Biochemist: The target is a DUF1036 domain-containing protein from Actinomycetes, possibly just one domain of it: MGLYFQNSTSGTVWVAYAYSNSDCSSEGDPWSKKGWFQVAPSTEVKVRSGPVNGAKYFFFAENQDRSRSWSGEFTTQLPDRAFDWCWTTGSSDSRLLGMRKIIAPVTSIDHTINLT

The starting nanobody, numbered sequentially along its chain, is: QVQLVESGGGLVQPGGSLRLSCAASGFTFSTYVMGWFRQDPGKEREFVAALSGSGSLTAYADSVKGRFTISRDNAKNTLYLQMNNPKPEDTAVYYCARLRPFGPMLRAKYYDYWGQGTQVTVSS

Predicted structure:
Amino acid sequence: MGLYFQNSTSGTVWVAYAYSNSDCSSEGDPWSKKGWFQVAPSTEVKVRSGPVNGAKYFFFAENQDRSRSWSGEFTTQLPDRAFDWCWTTGSSDSRLLGMRKIIAPVTSIDHTINLT
Amino acid sequence: QVQLVESGGGLVQPGGSLRLSCAASGFTFSTYVMGWFRQDPGKEREFVAALSGSGSLTAYADSVKGRFTISRDNAKNTLYLQMNNPKPEDTAVYYCARLRPFGPMLRAKYYDYWGQGTQVTVSS
């Protein structure tokens, strides 16, 4: 059970994702963002355990040299190091990047995002 | 009743400075991402800057980076925009706005309350 990212490209991909977290309610947004997950070519990584039925997530991914990215309109700051932050947390050394919304099917306990 | 009231606009010469203020009331100011937008007549509102409730997350439009600074004073429920080295292309009506929780901060349509605007004119 979980949320997975499959890397169907020829190079390494780095993934950050956002998930619902009530511990962040005092920050004004009950969401967290976490990264980075390294996904080798033609492999997959579980970024979150447990059933994902109907849940909303967000992600940003990029290849090693940042020549390609998988992004969306949900903008936040992401640092160039490991992190697990509330959504509205930032730092002076972070990049402003847009995450893509995903909704896991209500009928599925697993969900895999295929990066192509 | 949520209210946002901008002030501090006016005429400024290129290379000068101007500080805009936005007085907020009717909500818990310190927990909201706040933004500044600007608009020329006949054009869409353009993102200028945004700042998280704690101040730890900032975002700037590329056209204003290094010249404008967004800040807030949560004890005074006031958002600021310090405009240094303004240019003629910065001439616009400037709006203070409140972002809906978890909204995309660069997108005007996700801001649910807006001030009436304050005119800034940069002339030589």

Structural biologist: All the structures and binding effects here are computed predictions, not measurements.

Biochemist: The first step is S52Y, in the binder's CDR2. Is it favourable or unfavourable for binding?

Structural biologist: Strongly unfavourable, the prediction says. The binder's S52 only grazes T88, in a target loop, yet with tyrosine there the nanobody can't be placed reliably. There may be no room for a ring, though such a light contact explains little. The starting design remains the current lead.

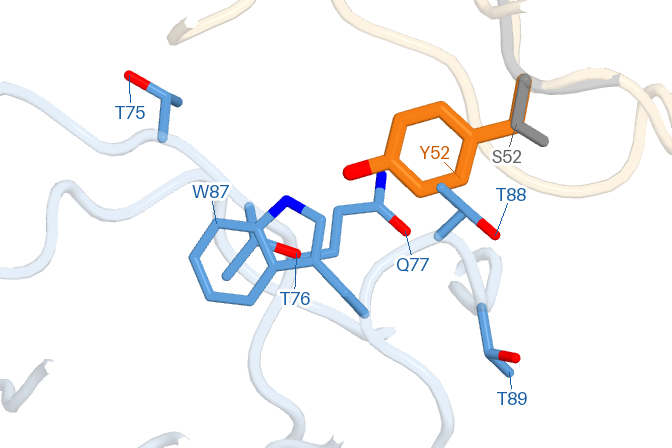
S52Y laid onto the earlier pose near target Q77, W87 and T88, with the old side chain gray, the new one orange and target residues blue. Here and below, any dashes link polar atoms that lie close in one sampled model; the text counts only contacts that most of the models share.

Biochemist: Does P101H, in CDR3, make it a weaker binder?

Structural biologist: No, it is predicted to be stronger. Proline just brushes the target's loop residues G28 and D29. Histidine rests against G28 and hydrogen-bonds to its backbone. Glycine leaves its backbone accessible, which probably suits a polar ring. P101H becomes part of the current lead.

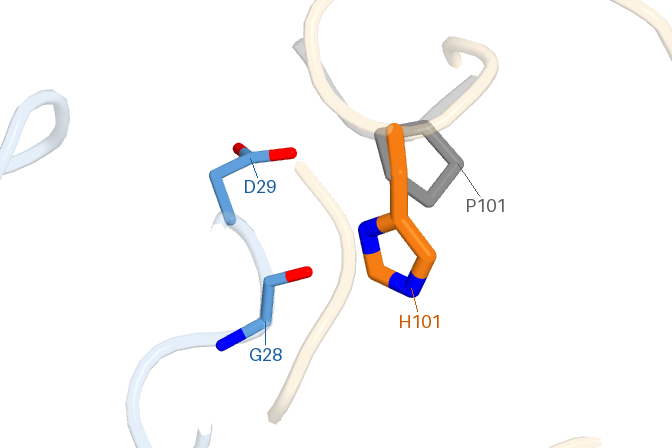
P101H with target G28 and D29.

Biochemist: What happens to binding if we go with Y110I, further along CDR3?

Structural biologist: Predicted binding gets much weaker. The binder's Y110 hydrogen-bonds to the target's E73, and isoleucine has no polar group to offer that carboxylate. No dependable complex emerges, so tyrosine stays.

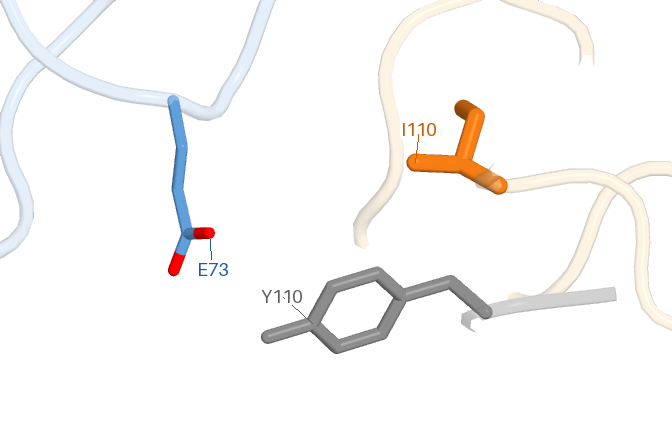
Y110I with target E73.

Biochemist: Will the target be bound less tightly after Y110L?

Structural biologist: Yes, far less tightly in the model, again with no trustworthy placement. Leucine branches differently from isoleucine but is equally unable to bond to the target's E73. I infer that tyrosine's hydroxyl, its ring or both matter, so we keep it.

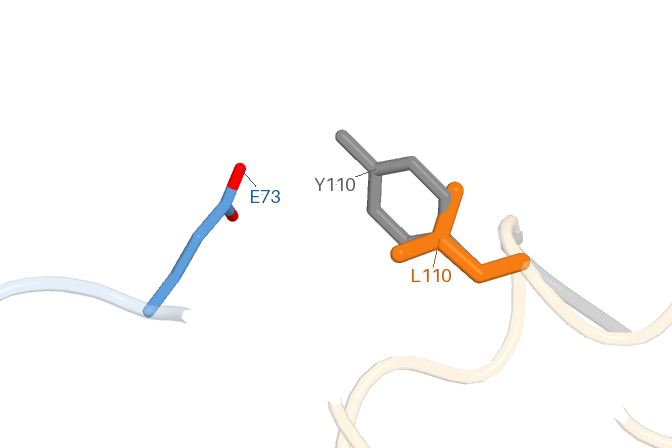
Y110L laid onto the earlier pose beside target E73.

Biochemist: Good or bad for binding: H101L?

Structural biologist: Bad, by the calculation. Leucine still lies against the target's G28, but the hydrogen bond to that backbone is gone. This suggests that filling the space is only part of what histidine does. The current lead keeps H101.

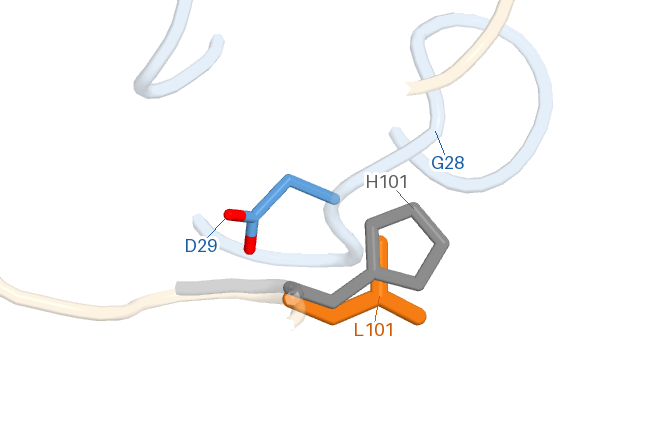
H101L with target G28 and D29.

Biochemist: Any binding penalty from S52D?

Structural biologist: Yes, a large predicted penalty. Serine's faint contact with the target's T88 gives way to a complex too uncertain to read. Aspartate is both larger and charged, and either could be awkward in close quarters. The change is dropped.

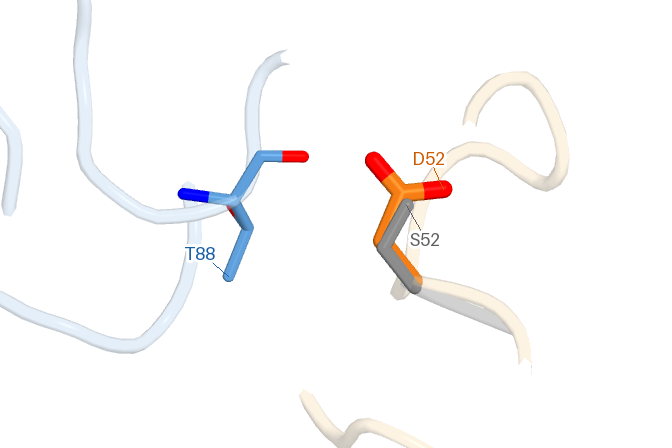
S52D laid onto the earlier pose beside target T88.

Biochemist: Is F102K, in CDR3, favourable or unfavourable?

Structural biologist: It is computed to be very unfavourable. The binder's F102 nestles among the target's W31, F58, F74 and W87, while its backbone hydrogen-bonds to D29. Lysine would bring a charge into that aromatic patch, probably at a high cost in lost hydration, and the model finds no convincing fit. We keep phenylalanine at this step.

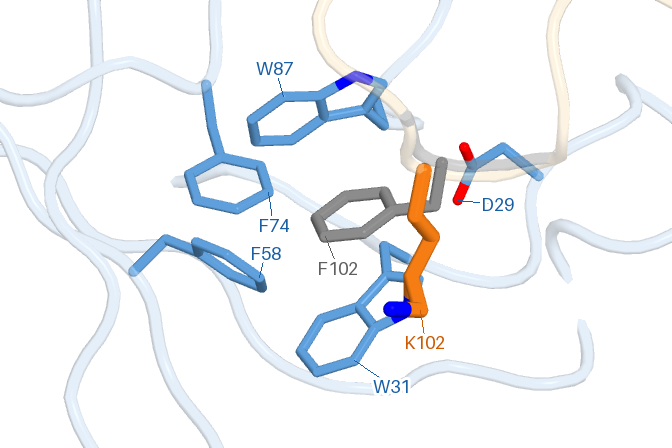
F102K with target D29, W31, F58, F74 and W87.

Biochemist: Might L57M, in CDR2, weaken the binder?

Structural biologist: No, the two are predicted to be about equivalent. Leucine lies across the target's Q77, T88, T89 and G90. Methionine keeps Q77 and T88 but trades the others for T76. A flexible hydrophobic chain seems to find a comparable resting place, and the current lead retains leucine.

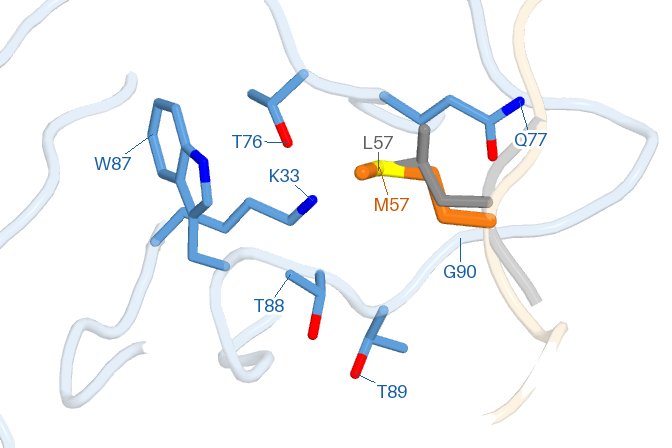
L57M with target T76, Q77, T88, T89 and G90.

Biochemist: And what does R107N, in CDR3, do to binding?

Structural biologist: Nothing really; the prediction is roughly unchanged. Arginine forms a salt bridge with the target's E73, and asparagine replaces it with a hydrogen bond to the same residue. A neutral donor apparently serves about as well as a positive charge. With no gain, R107 stays.

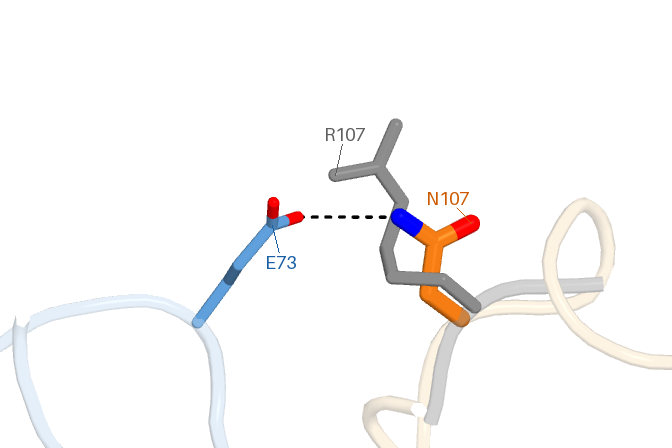
R107N with target E73.

Biochemist: Is the target held less tightly after T31L, in the binder's CDR1?

Structural biologist: No, more tightly, according to the model. Threonine skims the target's S26, E27 and G28, where a helix runs into a loop. Leucine settles against G28, and the binder's H101 gains both close contact and a hydrogen bond with the target's D29. The benefit may therefore be partly indirect. T31L joins P101H in the current lead.

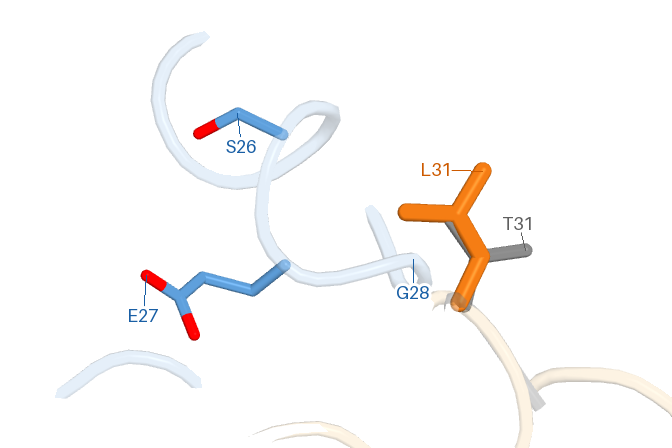
T31L with target S26, E27 and G28.

Biochemist: Is F102G good or bad for binding?

Structural biologist: Very bad, as modelled, with no credible arrangement of the complex. Glycine could in principle keep the backbone bond to the target's D29, but it offers no side chain to W31, F58, F74 and W87. It may also loosen CDR3. The change is discarded.

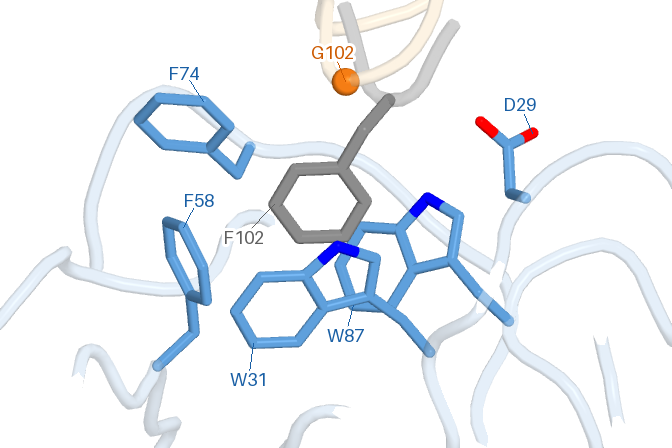
F102G laid onto the earlier pose with target D29, W31, F58, F74 and W87.

Biochemist: Does S52A carry a binding penalty?

Structural biologist: Yes, a heavy one in the prediction. In the current lead, the binder's S52 sits against the target's T88 and hydrogen-bonds to its backbone. Alanine removes only the hydroxyl, yet the model can no longer settle on a complex. Crowding can hardly explain that, so the hydroxyl itself probably matters. Serine stays.

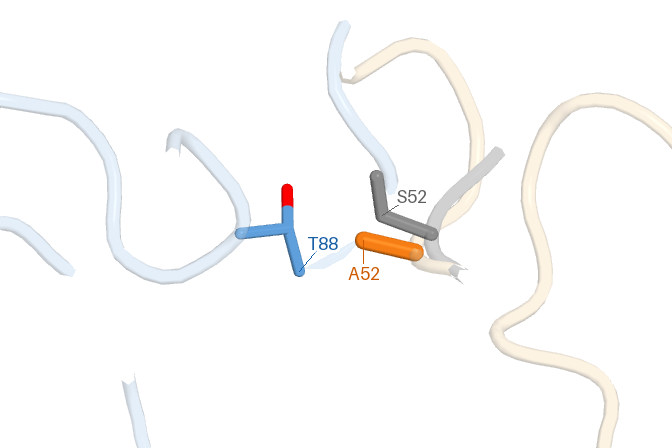
S52A laid onto the earlier pose beside target T88.

Biochemist: With L31 now in the binder, is H101L favourable or unfavourable?

Structural biologist: Unfavourable again, the calculation says. Here histidine lies against the target's G28 and D29 and hydrogen-bonds to both, whereas leucine only brushes them. The binder's F102 picks up contact with D29, but that apparently doesn't compensate. We hold on to H101.

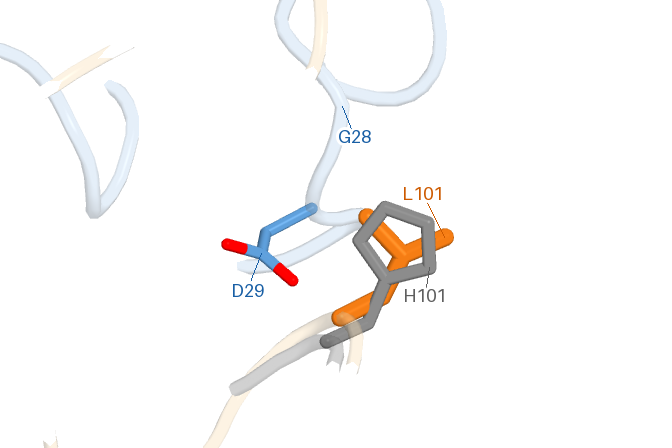
H101L in the L31-containing binder, with target G28 and D29.

Biochemist: I wonder whether S52L makes a weaker binder.

Structural biologist: Yes, it is expected to be far weaker, and its position on the target is unresolved. Leucine can't reproduce serine's hydrogen bond to the target's T88 backbone, and it needs more room. The current lead is unchanged.

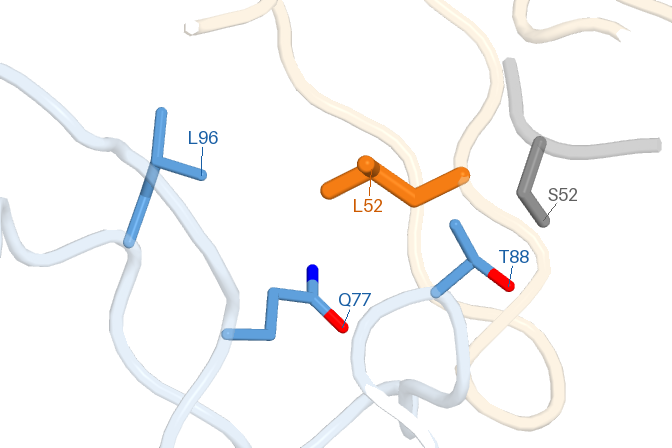
S52L laid onto the earlier pose with target Q77, T88 and L96.

Biochemist: What happens if we go with F102I?

Structural biologist: Predicted binding improves. Isoleucine keeps the backbone bond to the target's D29 and the contacts with W31, F58 and W87. It gives up F74, and the binder's H101 loses its hydrogen bond to D29, so the contacts alone don't explain the gain. Taking lysine and glycine into account, I infer that this patch wants hydrophobic bulk, which needn't be aromatic. F102I is carried into the current lead.

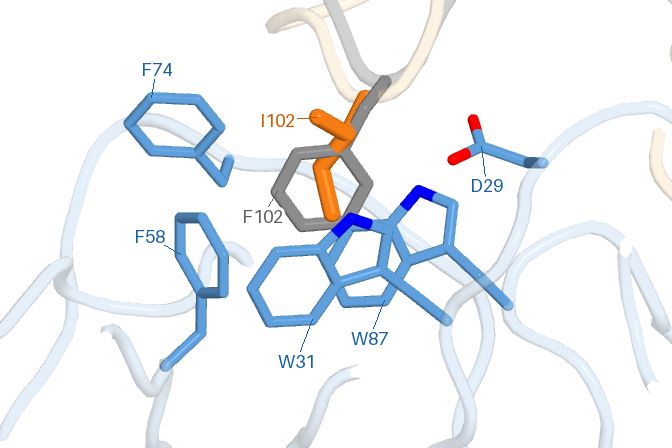
F102I with target D29, W31, F58, F74 and W87.

Biochemist: Will L106I, also in CDR3, loosen the hold on the target?

Structural biologist: Yes, greatly, on this prediction. Leucine leans on T75, in a target strand, while the isoleucine variant has no reliable docking position. Isoleucine branches closer to the backbone and might disturb the shape of CDR3, but that is conjecture. L106 is retained.

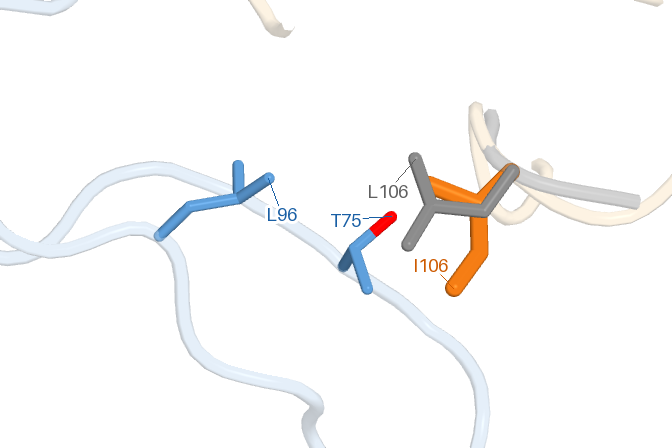
L106I with target T75 and L96.

Biochemist: Good or bad: L31I in the binder?

Structural biologist: Bad, as computed. Both side chains rest against the target's G28, so the contacts don't reveal why. Isoleucine, like the original threonine, branches at its first side-chain carbon, and perhaps leucine's shape fits better. The current lead keeps leucine.

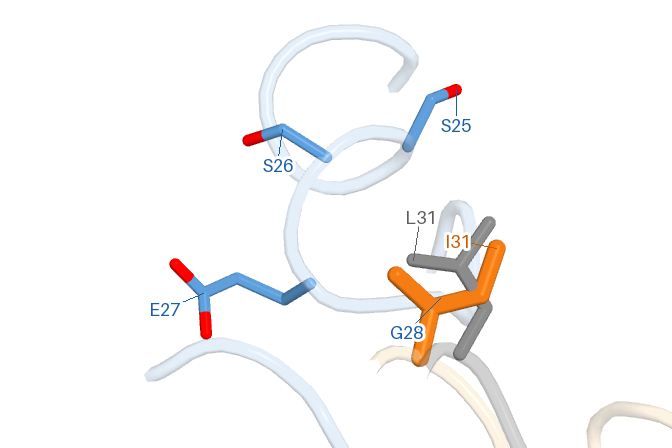
L31I with target S25, S26, E27 and G28.

Biochemist: Is there a binding cost to S52G?

Structural biologist: Yes, a large predicted cost. Serine touches the target's T88 only lightly in the current lead, and glycine makes no lasting contact with the target. The binder's L57 also loses the target's T89 and G90. Serine may be helping to hold CDR2 in shape against that loop, which would fit every replacement tried there. It stays.

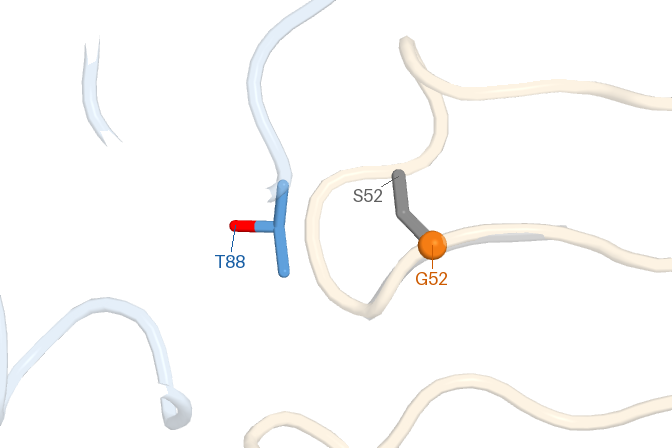
S52G with target T88.

Biochemist: Is S56D, in CDR2, favourable or unfavourable for binding?

Structural biologist: Markedly unfavourable in the model. Serine hydrogen-bonds to the backbone of the target's G90, whereas aspartate merely sits against that residue. The binder's L57 exchanges G90 for T76 on the target, and its M105 loses a backbone hydrogen bond to the target's T75. Losing a local anchor may shift the wider interface. We keep S56.

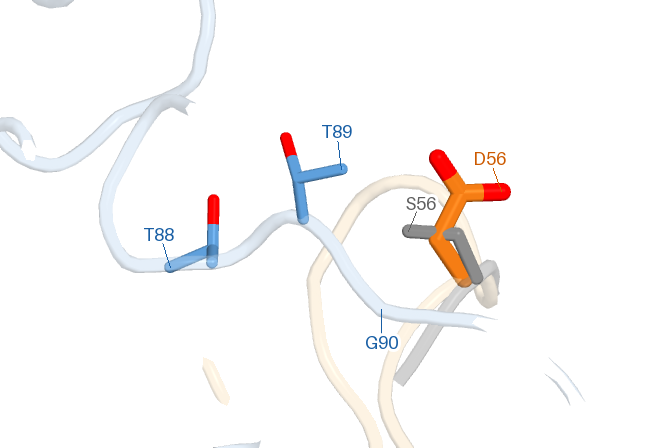
S56D with target T88, T89 and G90.

Biochemist: Which design comes out best overall?

Structural biologist: The one with T31L+P101H+F102I. It is predicted to bind far better than the start, though its modelled interface is only moderately certain. Its sequence is: QVQLVESGGGLVQPGGSLRLSCAASGFTFSLYVMGWFRQDPGKEREFVAALSGSGSLTAYADSVKGRFTISRDNAKNTLYLQMNNPKPEDTAVYYCARLRHIGPMLRAKYYDYWGQGTQVTVSS

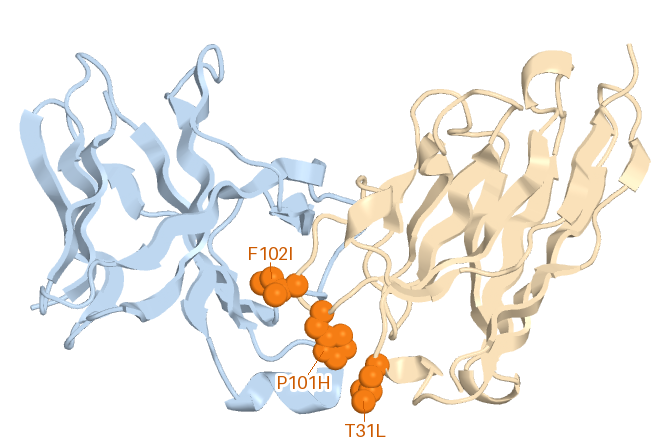
The whole final complex, with the target pale blue, the binder pale orange and the side chains that differ from the start as orange spheres.

Biochemist: So what does this target want from a binder?

Structural biologist: The predictions favour a hydrophobic side chain at binder position 102, against the target's W31, F58 and W87, with isoleucine the best of those tried. Beside it, the target's G28 and D29 loop suits a hydrogen-bonding histidine at binder position 101 and a leucine at 31.

The target's E73 appears to want hydrogen-bond donors: tyrosine at binder position 110, and arginine or asparagine at 107. Along the adjoining stretch to the target's T75, the binder's P104, M105 and L106 supply nonpolar contact, though only L106 was varied.

In CDR2, the predictions favour small hydroxyl-bearing serines at 52 and 56, facing the target's T88 to G90 loop, while 57 accepts leucine or methionine. The binder's T58 makes a backbone bond to the target's Q77 and its A59 meets L96, both untested.

The changes to avoid, going by the predictions, are replacing either serine, putting lysine or glycine at 102, and using aliphatic residues at 101 or 110. Leucine and isoleucine shouldn't be treated as interchangeable either, since that swap lowers predicted binding at 31 and does so sharply at 106.